# Nanobody mutations at the interface with a Desulfobacteraceae phage protein

Target, a phage protein from Desulfobacteraceae: MTTSLQLIEQIRTALANDTAVTAWCVEHFGKPHTVFIDVDERHPPDPSTDYPAIVVTGLSQVRGDSHRDLAWELEIGVGVVNEEIVESGNTKTMTGFCQAETLRELAENAIYRAGIGSVTTRAESGSASFFPLFISGSVIPITQLKSTRRAMPV

Starting nanobody binder, numbered sequentially along the chain: QVQLVESGGGSVQAGGSLRLSCAASGKTDSTFVMGWFRQAPGKEREGVAALWTNSGKTYYADSVKGRFTVSLDNAKNTVYLQMNSLKPEDTALYYCAALVISSEGPAWPRFYPYWGQGTQVTVSA

Predicted structure:
């Protein structure tokens, strides 16, 4: 049975080491992302060093779908700092909004690729902005089946 | 749990200057970004300037870069907006805002914005 700390470490590793997230961040920001295991008001992500950011803000154990499952809700957020507005025709685009949405999807996919959570449509997402900070977040259900000992004699 | 009170608005001729003040009170320790927003009649509210309270890093909308300066006096818990070379298009209701990281906020992004009531800036040609 995986403890919450073991699961958090798996999540941290998946987010920190995912090559698609890193490649996209290098392309759009010239640097890789920073992963935080939560944040507090004393040491918020610093715009000089820490954006683009991915933050694990919570992991809660919830009732599973069966007695064989461990059910968790993973709460993640992403943040970008971007003051750019692009105007094209009758459209004004806050580039940071689009980047935050893309980074959120990349972070979700990093979790799914690591095999930590189920690939479902039940993930909930939201976004917020406070110029020039753009934030997006997800609540990702994770179902882990209890492993059985492999007893395969050779 | 954070109150914000703006002052310093008024009328000025184009090319003039004004300094807006925003006094913060309450649980100001949890504020990590302070900023200024404005809303002209018939337009959407837009960000003008922002300051990270720990690092002092500042950001500006392109329309005000080089003319406006945001600063913070930590001793007074007061953020300022120095507005120079004012133009008629700067006419708006200016709001102070603070972004707080809250342990009791939504699951993510763990932050909650607080807004002042606004102070009017009118720039005549």
């Amino acid at each position: 049975m995986t403890t919450s700390l073991q699961l958090i470490e798996q999540i941290r590793t998946a987010l920190a080491n995912d090559t698609a997230v890193t490649a996209w961040c290098v392309e759009h920001f010239g640097k890789p992302h920073t992963v935080f295991i939560d944040v507090d008001e004393r040491h918020p992500p610093d715009p000089s060093t820490d954006y683009p950011a991915i933050v694990v803000t919570g992991l809660s154990q919830v009732r599973g779908d069966s007695h064989r499952d461990l059910a968790w809700e993973l709460e993640i957020g992403v943040g970008v700092v971007n003051e750019e507005i692009v105007e094209s025709g009758n459209t004004k685009t806050m580039t940071g909004f689009c980047q935050a949405e893309t980074l959120r999807e990349l972070a979700e996919n990093a979790i799914y690729r690591a095999g930590i959570g189920s690939v479902t449509t039940r993930a909930e997402s939201g976004s917020a902005s406070f110029f020039p900070l753009f934030i997006s977040g997800s609540v990702i259900p994770i179902t882990q089946l209890k492993s059985t000992r492999r007893a395969m004699p050779v | 749990q954070v109150q914000l009170v703006e002052s310093g608005g008024g009328s000025v001729q184009a090319g003039g200057s004004l300094r807006l003040s925003c006094a913060a009170s309450g649980k100001t320790d949890s504020t990590f970004v302070m900023g200024w927003f404005r809303q002209a009649p018939g337009k959407e509210r837009e960000g003008v300037a922002a300051l990270w309270t720990n690092s002092g890093k500042t950001y500006y909308a392109d329309s005000v870069k080089g003319r406006f300066t945001v600063s913070l006096d930590n001793a007074k818990n007061t953020v300022y907006l120095q507005m120079n070379s004012l133009k008629p298009e700067d006419t708006a209701l200016y709001y102070c805002a603070a972004l707080v990281i809250s342990s009791e906020g939504p699951a993510w992004p763990r932050f909650y914005p607080y807004w002042g009531q606004g102070t009017q800036v009118t720039v005549s040609a």

All structures and binding outcomes described here were predicted by computation, and none was measured.

## The aromatic core and CDR3 contacts

When Val33Ile/Trp52Phe was introduced into the starting binder, the complex was predicted to be tighter. In CDR1, Ile33 kept valine's contact with target Phe130 and also reached Leu133, while in CDR2, Phe52 gave up target Leu133 but retained Pro47, Val81 and Pro132. Binder Ala50 gained a contact with target Phe131, and binder Asn54 a hydrogen bond to the target Pro44 backbone. The pair probably fitted this hydrophobic surface better, although neither mutation was tested alone. This mutant became the current lead.

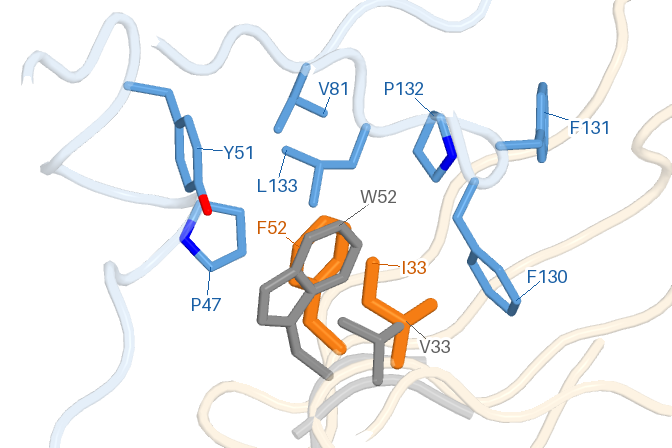
Val33Ile/Trp52Phe near target Pro47, Val81, Phe130 and Leu133, with old side chains in gray, new ones in orange and target residues in blue. These views use one predicted model apiece and draw its polar contacts as dashes; a bond that most other predictions lack is treated as absent in the text.

The Arg110Lys mutant was predicted to associate with the target about as readily as the current lead. Both side chains formed a salt bridge from CDR3 to target Asp38, suggesting that either positively charged group could serve there. Arginine was retained.

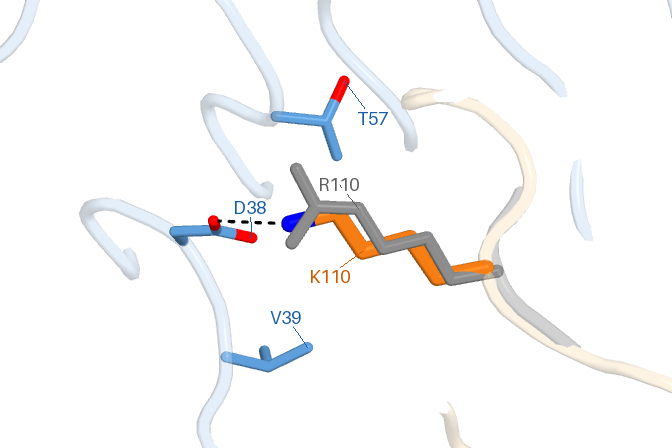
Arg110Lys beside target Asp38, Val39 and Thr57.

Ala98Gly/Trp108Phe was classified as neutral for predicted affinity and was not adopted. Binder residue 98 only grazed target Phe130 in either form. Binder Trp108 had rested on target Thr57, Gly77 and Ile135, whereas phenylalanine lay against Gly77, Gly126, Ser136 and Gly137. These glycine-rich strands apparently accommodated either aromatic ring.

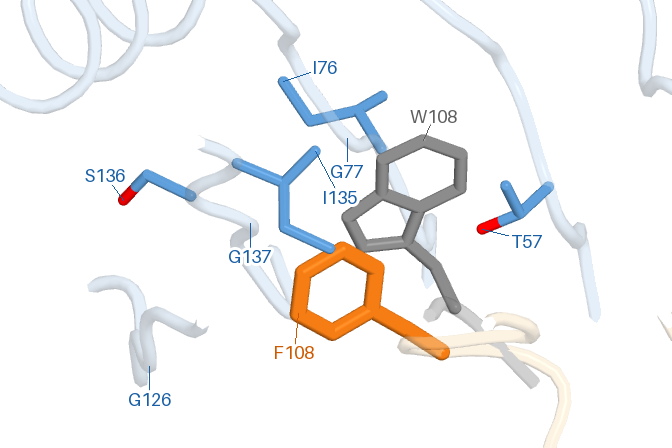
Trp108Phe among target Thr57, Gly77, Gly126, Ile135 and Gly137.

With Phe111His in the binder, binding was expected to stay about the same. Histidine lay against target Ile135 as phenylalanine had, so a smaller, more polar ring seemed adequate at this CDR3 position. The current lead was unchanged.

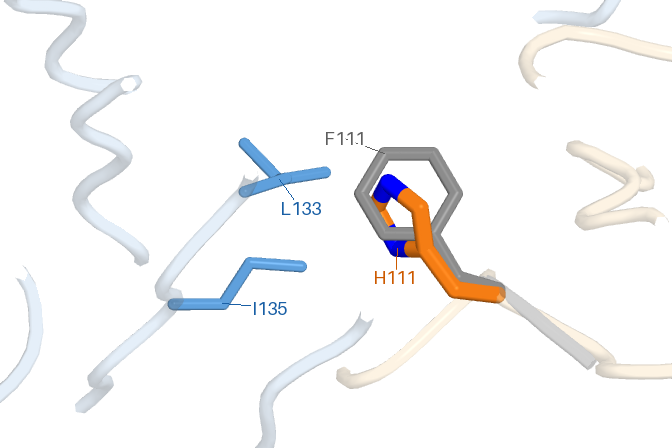
Phe111His beside target Leu133 and Ile135.

## The target loop around Pro44

When Phe32Trp/Phe111Trp was introduced, the modelled complex was weaker, and the pair was discarded. In CDR1, Trp32 kept the contacts with target Pro44 and Pro45 and added Leu133, while binder Trp111 stayed on target Ile135. The contacts did not explain the decline. The larger rings may have fitted less comfortably, but neither could be singled out.

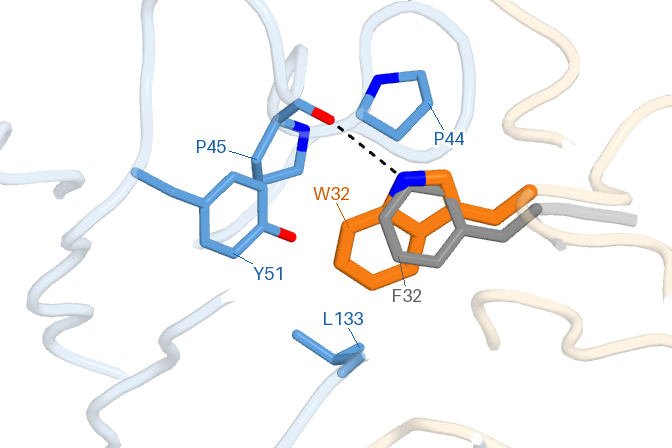
Phe32Trp near target Pro44, Pro45, Tyr51 and Leu133.

The Ile101Asn mutant was predicted to associate far less readily than the current lead. In CDR3, isoleucine had rested against target Glu41 and Pro44; with asparagine, the binder could not be placed reliably on the target. Because this was a single mutation, it suggested that nonpolar packing against this loop mattered and that a polar amide was a poor substitute. Ile101 was kept.

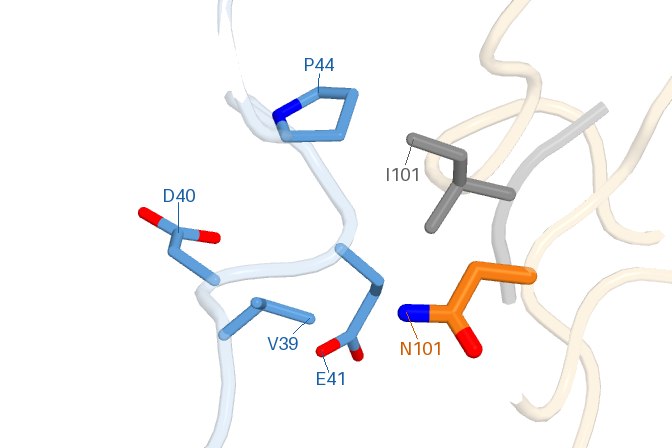
Ile101Asn with target Val39, Asp40, Glu41 and Pro44.

Phe32Tyr was classified as affinity-enhancing in the prediction and entered the current lead. The ring still lay against target Pro44 and Pro45, and tyrosine added hydrogen bonds to the target Pro45 backbone and to Tyr51. The hydroxyl probably supplied the gain by finding polar partners without disrupting the packing, even though binder Ser103 lost its hydrogen bond to target Glu41.

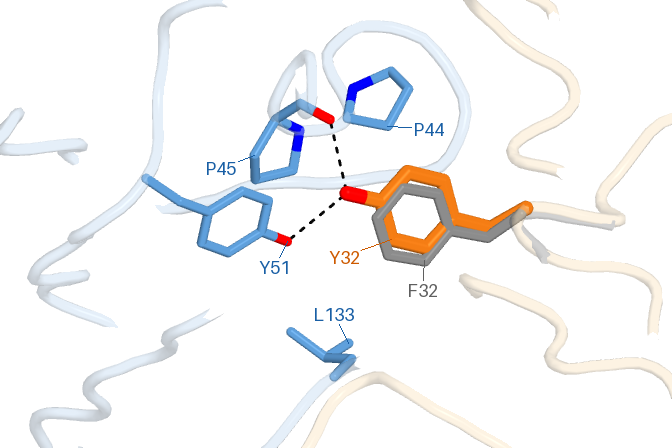
Phe32Tyr near target Pro44, Pro45, Tyr51 and Leu133.

## The Phe130 patch and its surroundings

With Tyr32Trp/Ile33Gly in the binder, binding was expected to weaken greatly, and neither mutation was kept. No dependable model of the complex emerged. Tryptophan lacked the hydroxyl of Tyr32, and glycine removed the side chain that had covered target Phe130 and Leu133. Either loss, or greater flexibility in CDR1, could have been responsible.

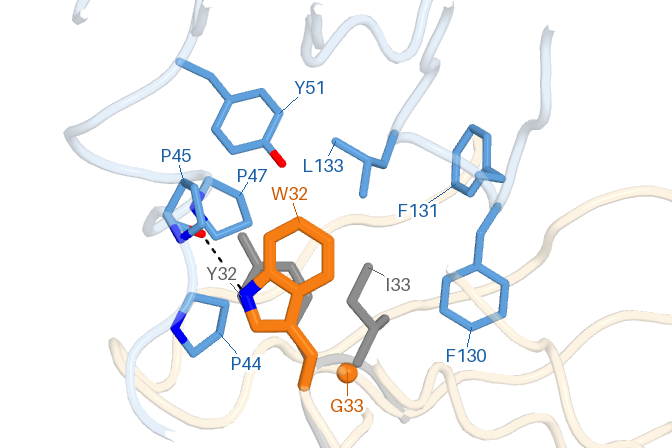
Tyr32Trp/Ile33Gly with target Pro44, Pro45, Tyr51, Phe130 and Leu133.

When Ala50Lys/Pro113Tyr was introduced, the predicted complex was much weaker. Binder Ala50 in CDR2 and Pro113 in CDR3 had touched target Phe131 and Phe130, respectively. Their replacements kept these contacts and added hydrogen bonds to the target backbone at Phe131 and Ser129. However, binder Phe37 lost target Phe131, binder Phe52 lost target Pro132, and the salt bridge from binder Lys65 to target Glu83 disappeared. The added bulk or charge may have disturbed the surrounding fit. The pair was dropped.

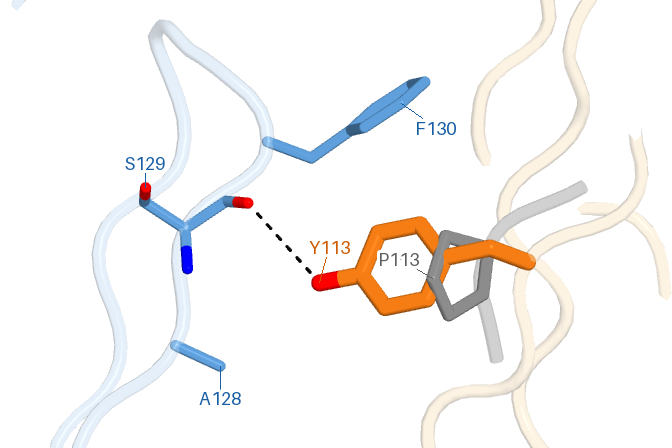
Pro113Tyr beside target Ala128, Ser129 and Phe130.

The Asp29Ser mutant was computed to associate about as readily as the current lead and was not carried forward. Neither side chain made a persistent contact with the target, consistent with this CDR1 position lying outside the binding surface.

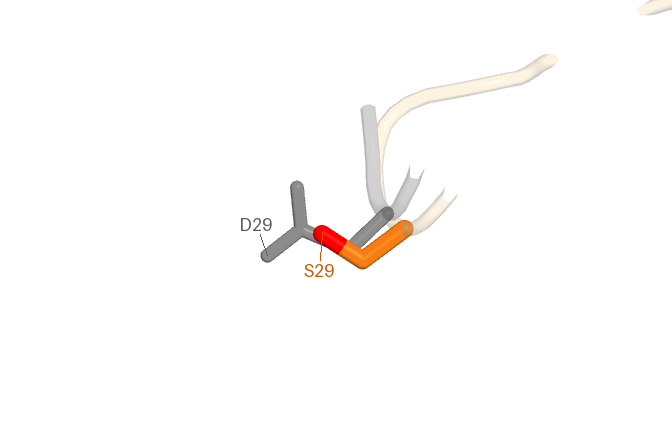
Asp29Ser, with no target residue near enough to be drawn.

Tyr59Val/Pro109Lys was classified as enhancing predicted affinity and became the current lead. In CDR2, Tyr59 had contacted target Val81 and Pro132, whereas valine contacted Glu83 and Pro132. Residue 109 in CDR3 had no stable target partner before or after. Elsewhere, binder Ser30, Tyr32 and Ala50 gained contacts with target Glu41, Leu133 and Pro132, respectively, while Tyr32 lost its packing against target Pro45. The binder may have settled differently, but the benefit could not be assigned to either mutation.

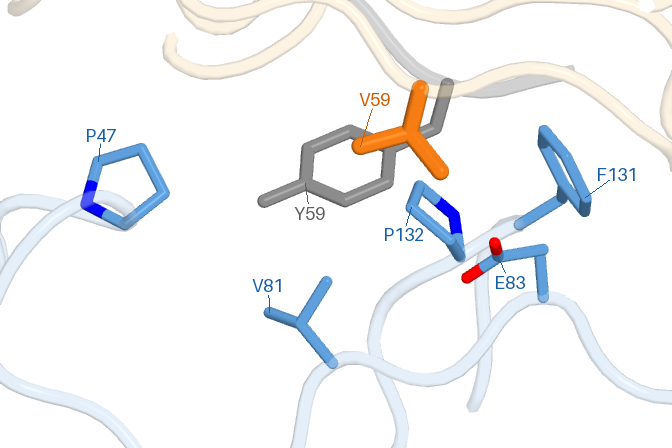
Tyr59Val near target Val81, Glu83 and Pro132.

With Leu99Glu/Phe111Tyr in CDR3, binding was expected to weaken sharply, and the current lead was retained. Binder residue 99 still met target Phe130, and binder residue 111 still met target Leu133 and Ile135, so these contacts alone did not account for the result. Placing a carboxylate against a hydrophobic ring was a plausible cost, although the added hydroxyl at 111 could also have contributed.

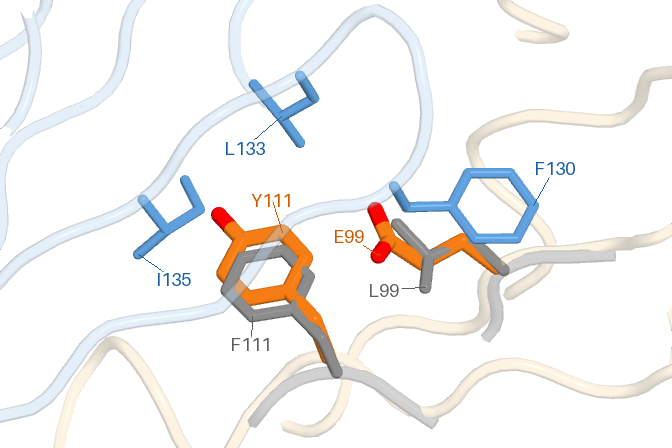
Leu99Glu/Phe111Tyr beside target Phe130, Leu133 and Ile135.

## The acidic rim and adjoining hydrophobic contacts

When Ser103Gly was introduced, the complex was predicted to be about as tight as before. In CDR3, serine had touched target Asp40 and hydrogen-bonded to Glu41, which glycine only brushed. Binder Ser102 took up a hydrogen bond to target Glu41, and binder Lys109 formed a salt bridge with target Glu124, possibly offsetting the losses, which included the packing of binder Ile101. Ser103 was retained.

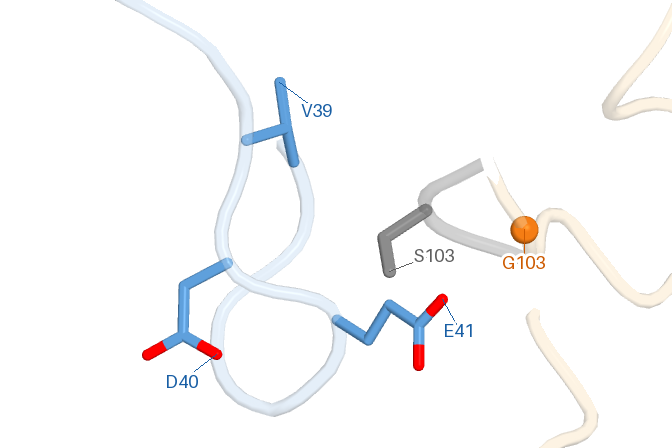
Ser103Gly beside target Val39, Asp40 and Glu41.

The Val59Ile mutant was predicted to associate about as readily as the current lead. Isoleucine touched the same target residues, Glu83 and Pro132, and its extra carbon appeared to add little. Valine remained in place.

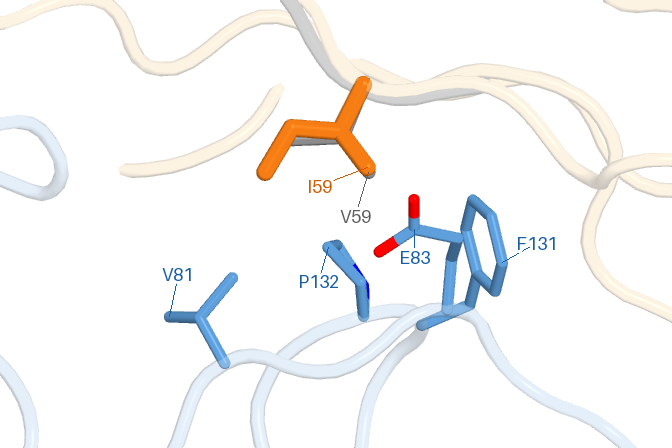
Val59Ile near target Val81, Glu83, Phe131 and Pro132.

Lys57Asp was classified as affinity-neutral in the prediction and was not adopted. This CDR2 residue stayed against target Pro47. Aspartate gained a hydrogen bond to the target Ser48 backbone but brought a negative charge close to target Asp46, and the two effects may have cancelled.

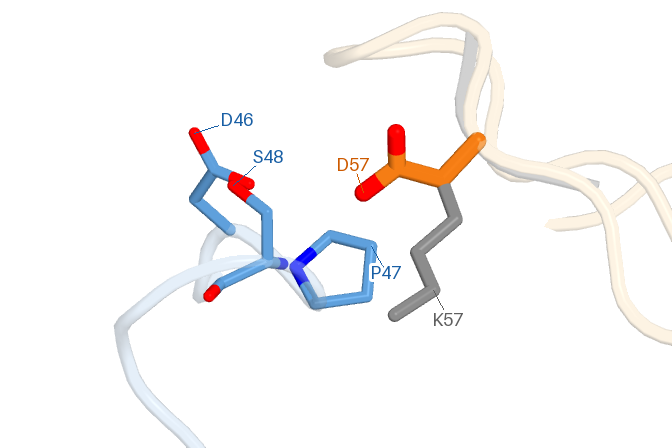
Lys57Asp beside target Asp46, Pro47 and Ser48.

With Phe52Leu/Gly105Ser in the binder, binding was expected to become far weaker, and the pair was set aside. Phe52 had spanned target Pro47, Val81 and Pro132, whereas leucine reached only Pro47 and Ser48. Binder Asn54 also lost its hydrogen bonds to the target backbone at Pro44 and Pro45. In CDR3, Ser105 hydrogen-bonded to target Glu75, which glycine had scarcely reached. Loss of the aromatic ring seemed the likelier cause, although it was not tested separately.

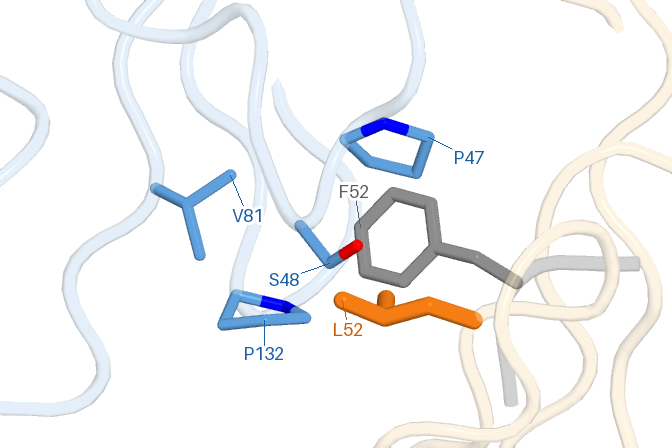
Phe52Leu among target Pro47, Ser48, Val81 and Pro132.

When Leu99Ala/Arg110Tyr was introduced, the complex was predicted to be far weaker, and the mutant was discarded. Its position on the target could not be established with confidence. Alanine shortened the side chain that had met target Phe130, while tyrosine replaced an arginine that had paired with target Asp38 and hydrogen-bonded to the target Thr57 backbone. Lost packing, lost charge or both could have explained the decline.

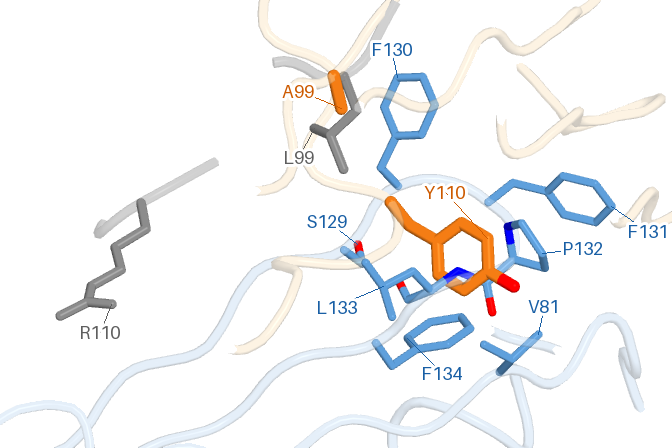
Leu99Ala/Arg110Tyr superimposed on the pose of the current lead, with target Phe130, Phe131, Pro132 and Leu133.

## The interface as a whole

The best design carried Phe32Tyr/Val33Ile/Trp52Phe/Tyr59Val/Pro109Lys. It was predicted to bind far better than the starting nanobody, and its interface was modelled with confidence.

Final sequence: QVQLVESGGGSVQAGGSLRLSCAASGKTDSTYIMGWFRQAPGKEREGVAALFTNSGKTVYADSVKGRFTVSLDNAKNTVYLQMNSLKPEDTALYYCAALVISSEGPAWKRFYPYWGQGTQVTVSA

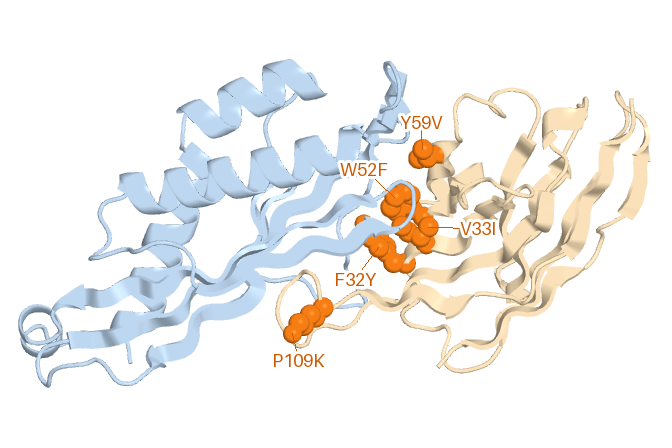
The final complex, with the target in pale blue, the binder in pale orange and side chains that differ from the start as orange spheres.

The predictions favored close nonpolar coverage of the target from Phe130 to Leu133, supplied by binder Ile33, Phe37, Ala50, Ala97, Leu99 and Pro113. They also favored a design in which binder Phe52 bridged target Pro47, Val81 and Pro132, with valine or isoleucine at binder position 59. Along the target loop around Pro44, the clearest preferences were for binder Tyr32, which combined packing with hydrogen bonds, and for hydrophobic Ile101. Binder position 110 accepted arginine or lysine opposite target Asp38, positions 108 and 111 accepted smaller aromatic rings, and positions 29, 57 and 103 tolerated the substitutions tried.

The predictions disfavored asparagine at binder position 101. On the less certain evidence of paired mutations, they also argued against tryptophan at 32, glycine at 33, leucine at 52, a charged or shortened residue at 99, bulky residues at 50 and 113, loss of the positive charge at 110, and side chains larger than phenylalanine at 111. New hydrogen bonds accompanied better predicted binding when the hydrophobic packing was largely preserved, but did not rescue mutants in which it was disturbed.